# Side chains at a nanobody interface with a ubiquitin-like domain

Target, a ubiquitin-like domain-containing protein from Pancrustacea: MSVYLMLRRMKITMFTDATESTKVSELKRIIQGLTKVEPDNQRLLTEDNRVMEDDCPLSDYGLTSATAKAQSPASLSLAFRMGKWRI

Starting nanobody, numbered sequentially along the chain: QVQLVESGGGSVQAGGSLRLSCAASGRTFSIKTMAWFRQAPGKERENVAVIFLSGGSTYYAESVKGRFTISRDNAKNTVYLQMNSLKPEDTAVYYCAASKSRIILLDSEGPFDYWGQGTQVTVSS

Predicted complex (target, then binder):
Amino acid sequence: MSVYLMLRRMKITMFTDATESTKVSELKRIIQGLTKVEPDNQRLLTEDNRVMEDDCPLSDYGLTSATAKAQSPASLSLAFRMGKWRI
Amino acid sequence: QVQLVESGGGSVQAGGSLRLSCAASGRTFSIKTMAWFRQAPGKERENVAVIFLSGGSTYYAESVKGRFTISRDNAKNTVYLQMNSLKPEDTAVYYCAASKSRIILLDSEGPFDYWGQGTQVTVSS
Repeated sequence: MSVYLMLRRMKITMFTDATESTKVSELKRIIQGLTKVEPDNQRLLTEDNRVMEDDCPLSDYGLTSATAKAQSPASLSLAFRMGKWRI
Repeated sequence: QVQLVESGGGSVQAGGSLRLSCAASGRTFSIKTMAWFRQAPGKERENVAVIFLSGGSTYYAESVKGRFTISRDNAKNTVYLQMNSLKPEDTAVYYCAASKSRIILLDSEGPFDYWGQGTQVTVSS
């Protein structure tokens, strides 16, 4: 089941698809492909600022094909570690 | 390598419709995402619509949502942009773009791997 995500960091917006069963760690590797930032230096946060755990699927955070649609994608925040975590 | 060729541009009055086509050739097997961008004079090129080829799902910029439709031809490596209810603000050169990646940037052109030469759309009031 496809989900569609807007990943925002500072003034940058990334858009990607995934699946409900995609693990957070896998999403970080997709982000690594674009940004070249190692997954260990990434932090993904839900809209309500919960830190998403690597071993959990996206569905654990309410990201489903019903809630994260192409025309109404779910928004996530992204932070990179550069000494300290920065969003 | 992949080549993209746009067609279907032209001049129309406000409220009219146009259909743009983008034909892809070459190593098209590697393409995961195709998109339309546009650039008005004096402005930065902006994303208009995206299609994810594996699932056929789409995304639209807010300024065109409900008026434009991106689609693909399953039998051909061709992507279309149906533009309805055109406004003078839609006047721009429209570019087809393709990416080998499933993740894209919405705020800029990068990093799309392949670009067409563009086709002019002019909407008069």

All structures and binding outcomes here were computed, not measured.

## CDR3 at the target's helix and strand

Against the starting design, the initial template, I103Q likely lost on binding. Binder Ile103 had nestled among target Met14, Thr16, Ile30, Ile31 and Leu34, whereas the variant could not be placed reliably. A polar amide probably suited this largely hydrophobic patch poorly.

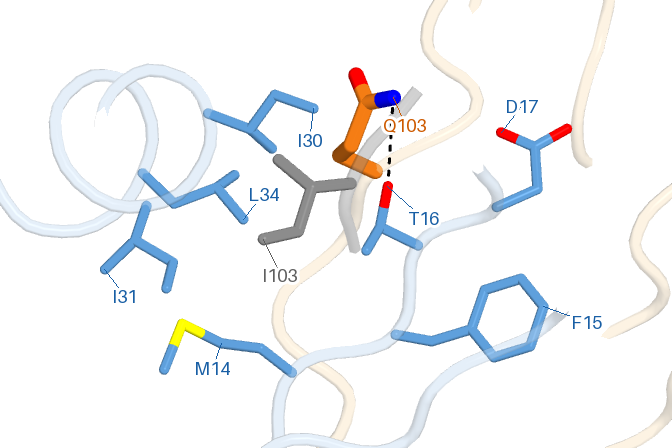
I103Q beside target Met14, Thr16, Ile30, Ile31 and Leu34, with the old side chain gray, the new one orange and target residues blue. Each close-up shows one of several predicted models, with close polar atoms joined by dashes; the text goes by what most predictions agree on, which may be fewer bonds.

According to the prediction, the I103V+I104S variant bound far worse than the template, with no dependable binding mode. Binder Ile104 had rested against target Phe15 and shared a backbone hydrogen bond with it. Both substitutions removed nonpolar bulk, and either could have been responsible.

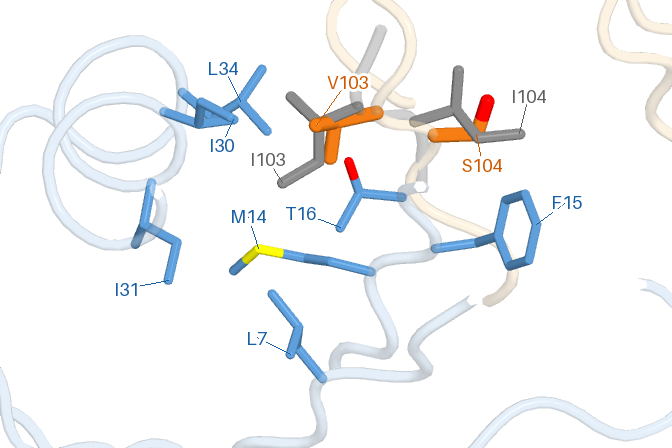
I103V+I104S near target Met14, Phe15, Ile30 and Leu34.

## The flanks of the interface

Predicted engagement of the target by the Y59N+D107E variant waned, and its placement was uncertain. In CDR2, Tyr59 had covered target Met6 and Phe15; in CDR3, Asp107 had hydrogen-bonded to the backbone of target Thr13. Losing the ring or lengthening the acid may have disturbed these contacts.

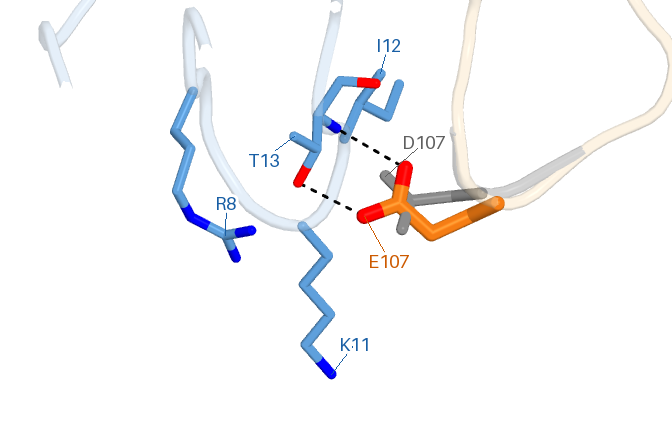
D107E near target Arg8, Lys11, Ile12 and Thr13.

Against the template, S54N+P111E likely lost on binding, yielding no trustworthy complex. Binder Ser54 had only grazed target Asp17, while binder Pro111 had leaned on target Leu34. Trading a rigid, nonpolar ring for a charge beside leucine was a plausible, though unisolated, cause.

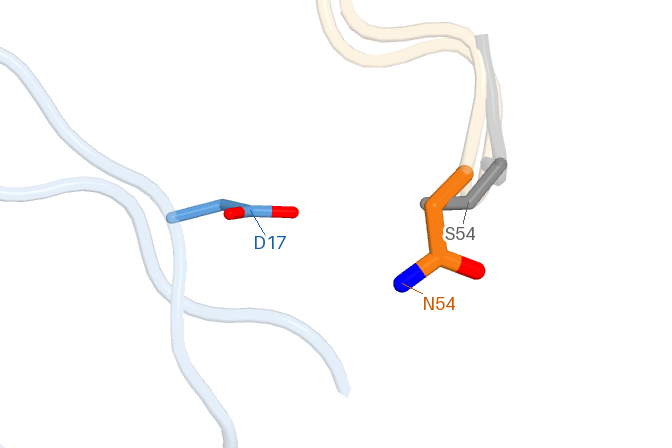
S54N near target Asp17, with the variant laid onto the template's pose.

## Around target Tyr4, Phe15 and Asp17

The R102A+I104F variant was predicted to bind about as well as the template, which was retained. Binder Ala102 kept the backbone hydrogen bond to target Thr16 but gave up arginine's salt bridge to Asp17 and its contact with Ile30. Binder Phe104 preserved both interactions with target Phe15. Elsewhere, binder Ser57 gained hydrogen bonds to target Ser2 and Asp17, while contacts with target Met6, Ile31 and Gln71 lapsed. The salt bridge appeared dispensable in this setting.

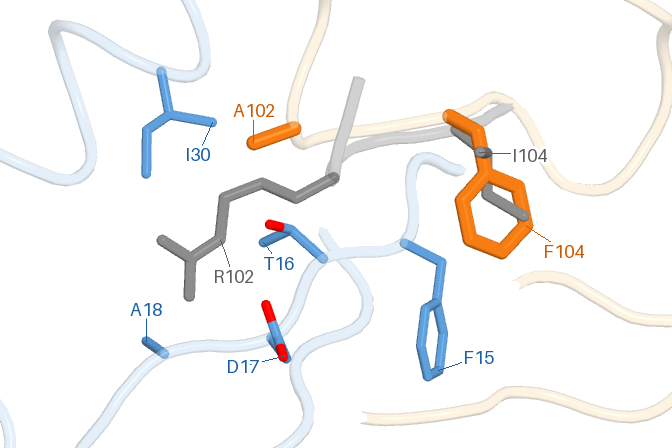
R102A+I104F beside target Phe15, Thr16, Asp17 and Ile30.

Modelled engagement by the S57V variant persisted essentially unchanged, so the template stayed. Binder Val57 still touched target Tyr4 but lacked serine's hydrogen bond to it, suggesting that this bond contributed little or that nonpolar contact compensated.

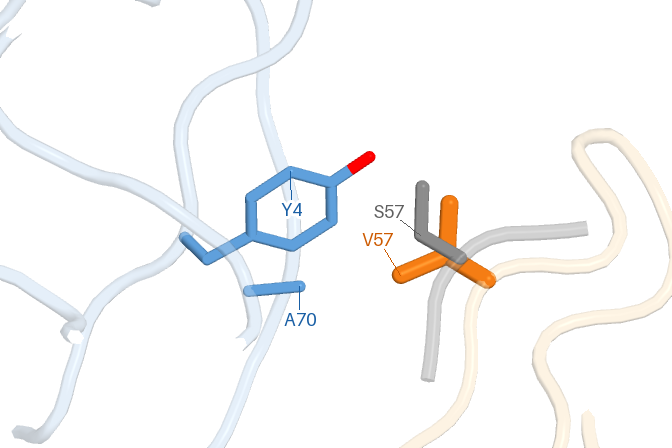
S57V beside target Tyr4 and Ala70.

Against the template, F52Q+I104L+L105M likely lost heavily on binding, and no clear arrangement emerged. Binder Phe52 had lain across target Phe15, Thr16 and Asp17, with binder Ile104 against target Phe15 and binder Leu105 against target Leu34. Removing an aromatic face while reshaping neighboring hydrophobic side chains may have spoiled the fit.

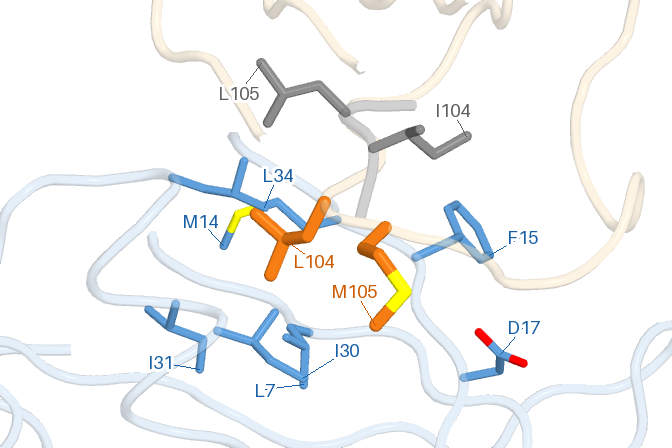
I104L+L105M near target Met14, Phe15 and Leu34.

According to the prediction, the G55S+Y59W+R102H variant bound far better, and it became the template. Binder Ser55 hydrogen-bonded to target Asp17, where glycine had made no lasting contact. Binder His102 replaced the salt bridge with hydrogen bonds to Asp17's side chain and backbone, still engaging target Thr16 and Ile30. Binder Ser57 also bonded to Asp17. Binder Trp59 kept target Phe15 but not Met6, and contacts with target Ile31 and Gln71 faded. Surrounding the carboxylate with hydrogen-bond donors plausibly helped, although no single substitution could be credited.

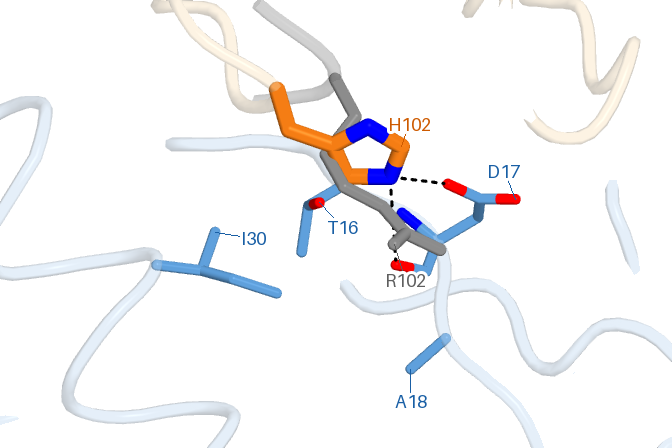
R102H beside target Thr16, Asp17, Ala18 and Ile30.

Computed engagement by the S57V+I104L variant waned sharply, and the nanobody shifted on the target. Binder Val57 exchanged serine's hydrogen bonds to target Ser2, Tyr4 and Asp17 for nonpolar contact with Tyr4, Phe15, Ala70 and Pro73. Binder Leu104 kept its backbone bond to target Phe15, but it and Trp59 no longer pressed against that residue. Binder Ser55 also let go of target Asp17. Since S57V had been neutral earlier, either leucine fitted poorly or the hydroxyl at 57 mattered more in this template.

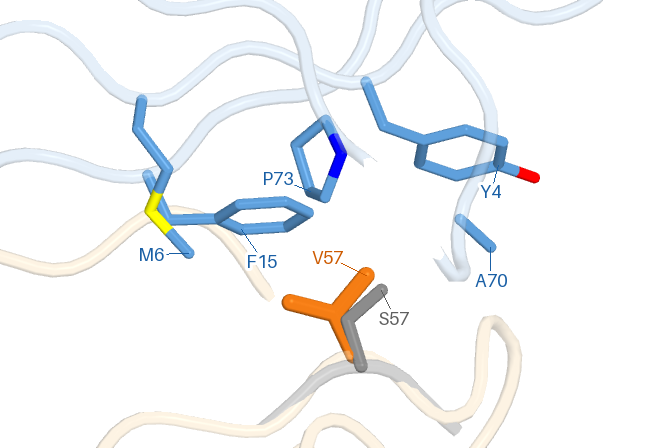
S57V near target Tyr4, Phe15, Ala70 and Pro73, with the old binder laid onto the new pose.

## Along the target strand from Thr13 to Asp17

Against the template, L106I likely won on binding and was carried forward. Binder Ile106 kept leucine's backbone hydrogen bond to target Thr13 and its contacts with Thr13 and Phe15, and additionally reached Met6. Binder Ser101 gained a hydrogen bond to the backbone of target Gly33, and binder Ile103 regained target Ile31. Isoleucine branches close to the backbone and favors extended conformations, which may have steadied CDR3 along the strand.

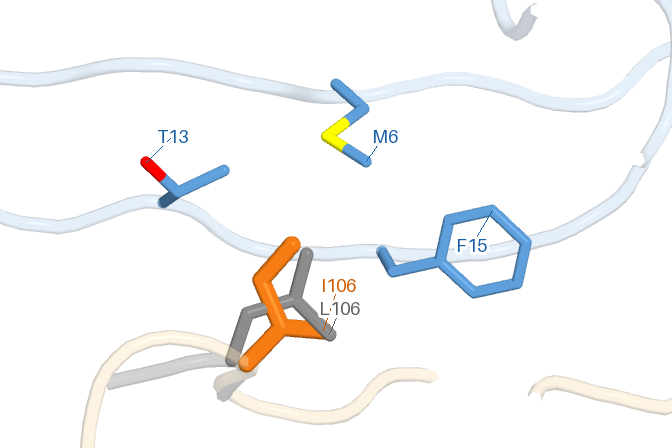
L106I beside target Met6, Thr13 and Phe15.

The S55G+D107S variant was predicted to bind far worse than the template and found no convincing position. Reverting binder Ser55 removed a hydroxyl that had bonded to target Asp17, and serine was perhaps too short to reproduce binder Asp107's hydrogen bonds to target Thr13. The two effects could not be separated.

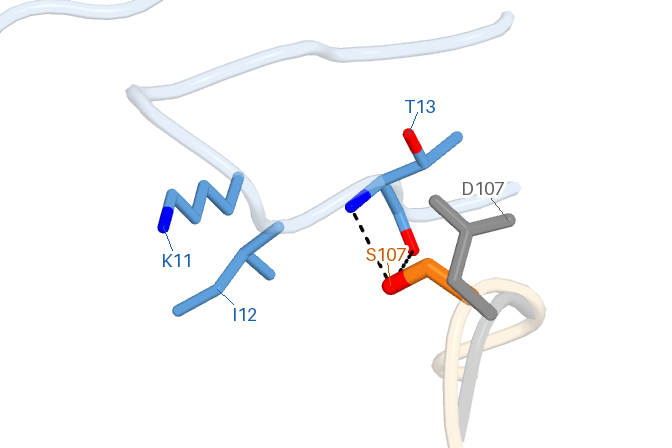
D107S near target Lys11, Ile12 and Thr13.

Predicted engagement by the S55N+H102Y+I106P variant fell steeply, leaving its orientation unresolved. Larger side chains replaced binder Ser55 and His102, both partners of target Asp17, and may have crowded it. Proline, lacking a backbone amide hydrogen, could also have disrupted binder residue 106's pairing with target Thr13.

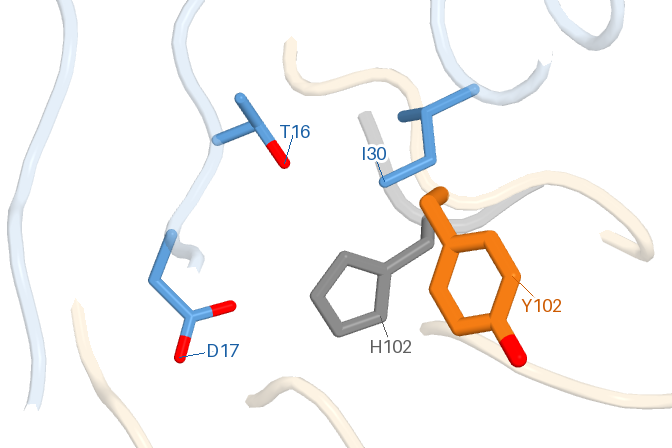
H102Y near target Thr16, Asp17 and Ile30, with the variant laid onto the template's pose.

Against the template, F52Y+I103R likely lost by a wide margin, without a credible docked structure. Tyrosine added a hydroxyl to the binder ring lying against target Phe15 and Thr16. Arginine brought a long, charged side chain to Ile103's hydrophobic site on the target and, given I103Q, seemed the likelier culprit.

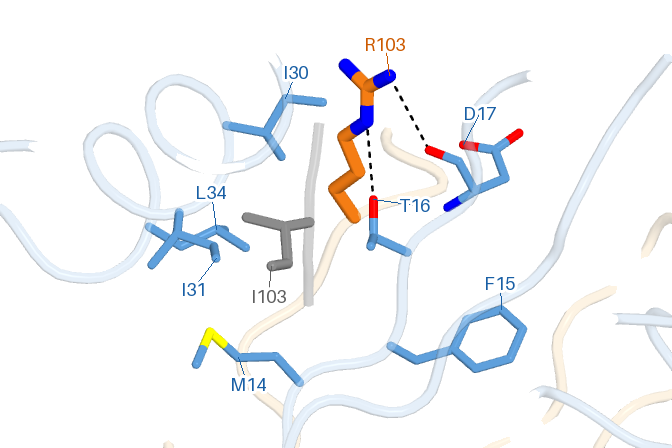
I103R among target Met14, Thr16, Ile30, Ile31 and Leu34.

According to the prediction, the I104Y+I106N variant bound far worse than the template and could not be positioned with confidence. Both binder isoleucines had touched target Phe15, and Ile106 also Met6 and Thr13. Because a variant carrying Phe104 had held level, added polarity seemed a better explanation than ring size alone.

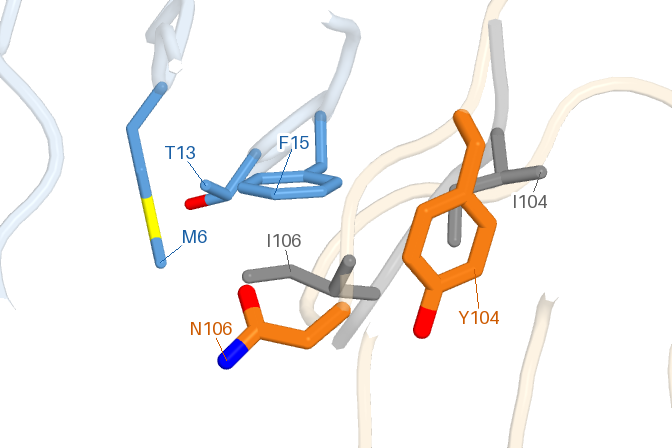
I104Y+I106N near target Met6, Thr13 and Phe15, with the variant laid onto the template's pose.

Modelled engagement by the I104G variant dropped markedly, with no well-defined complex. Glycine could in principle still form the backbone hydrogen bond to target Phe15, so the binder probably needed the side chain, both to cover that residue and to restrain the loop.

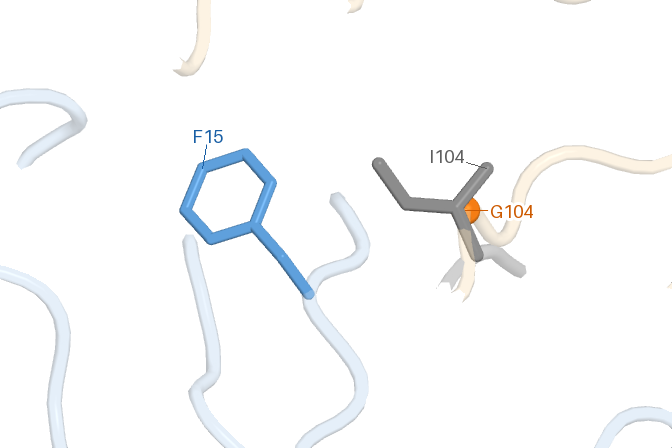
I104G beside target Phe15.

Against the template, S57T+S101T likely won on binding and replaced it. Binder Thr57 kept the hydrogen bond to target Asp17, dropped the one to Tyr4 while still touching it, and added contact with Phe15. Binder Thr101 rested against target Gly33 instead of hydrogen-bonding to it, and binder His102 lost touch with target Ile30. The added methyl groups may have improved the fit, though neither was tested alone.

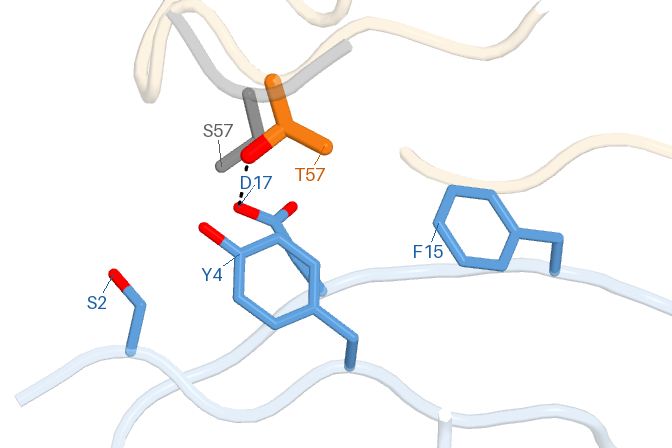
S57T beside target Ser2, Tyr4, Phe15 and Asp17.

## What the target wants from a binder

The best design carried G55S+S57T+Y59W+S101T+R102H+L106I and was predicted to bind far better than the start, through a confidently modelled interface.

Final nanobody: QVQLVESGGGSVQAGGSLRLSCAASGRTFSIKTMAWFRQAPGKERENVAVIFLSSGTTWYAESVKGRFTISRDNAKNTVYLQMNSLKPEDTAVYYCAASKTHIILIDSEGPFDYWGQGTQVTVSS

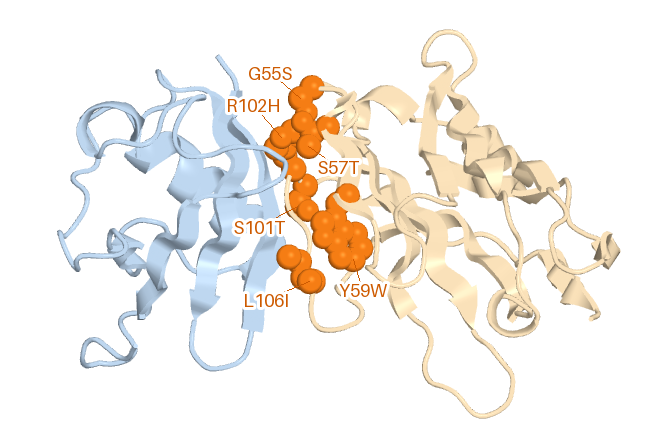
The final complex, with the target pale blue, the binder pale orange and side chains that differ from the start as orange spheres.

The predictions favored a hydrophobic CDR3 whose backbone paired with target Phe15 and Thr13 through binder residues 104 and 106. Isoleucine suited both positions, and also 103, where it filled the patch between the target's strand and helix. Binder Phe52 and Trp59 supplied aromatic cover for target Phe15, while binder Leu105 and Pro111 met target Leu34.

Around that core, the predictions favored compact hydrogen-bonding side chains: binder Ser55, Thr57 and His102 at target Asp17, and binder Asp107 at target Thr13. No salt bridge to Asp17 appeared necessary.

The clearest things to avoid were glutamine at binder position 103 and glycine at 104, each unfavorable on its own. Combined substitutions also argued, less directly, against charge at 103 or 111, leucine or polar side chains at 104, proline or asparagine at 106, and losing the rings at 52 and 59.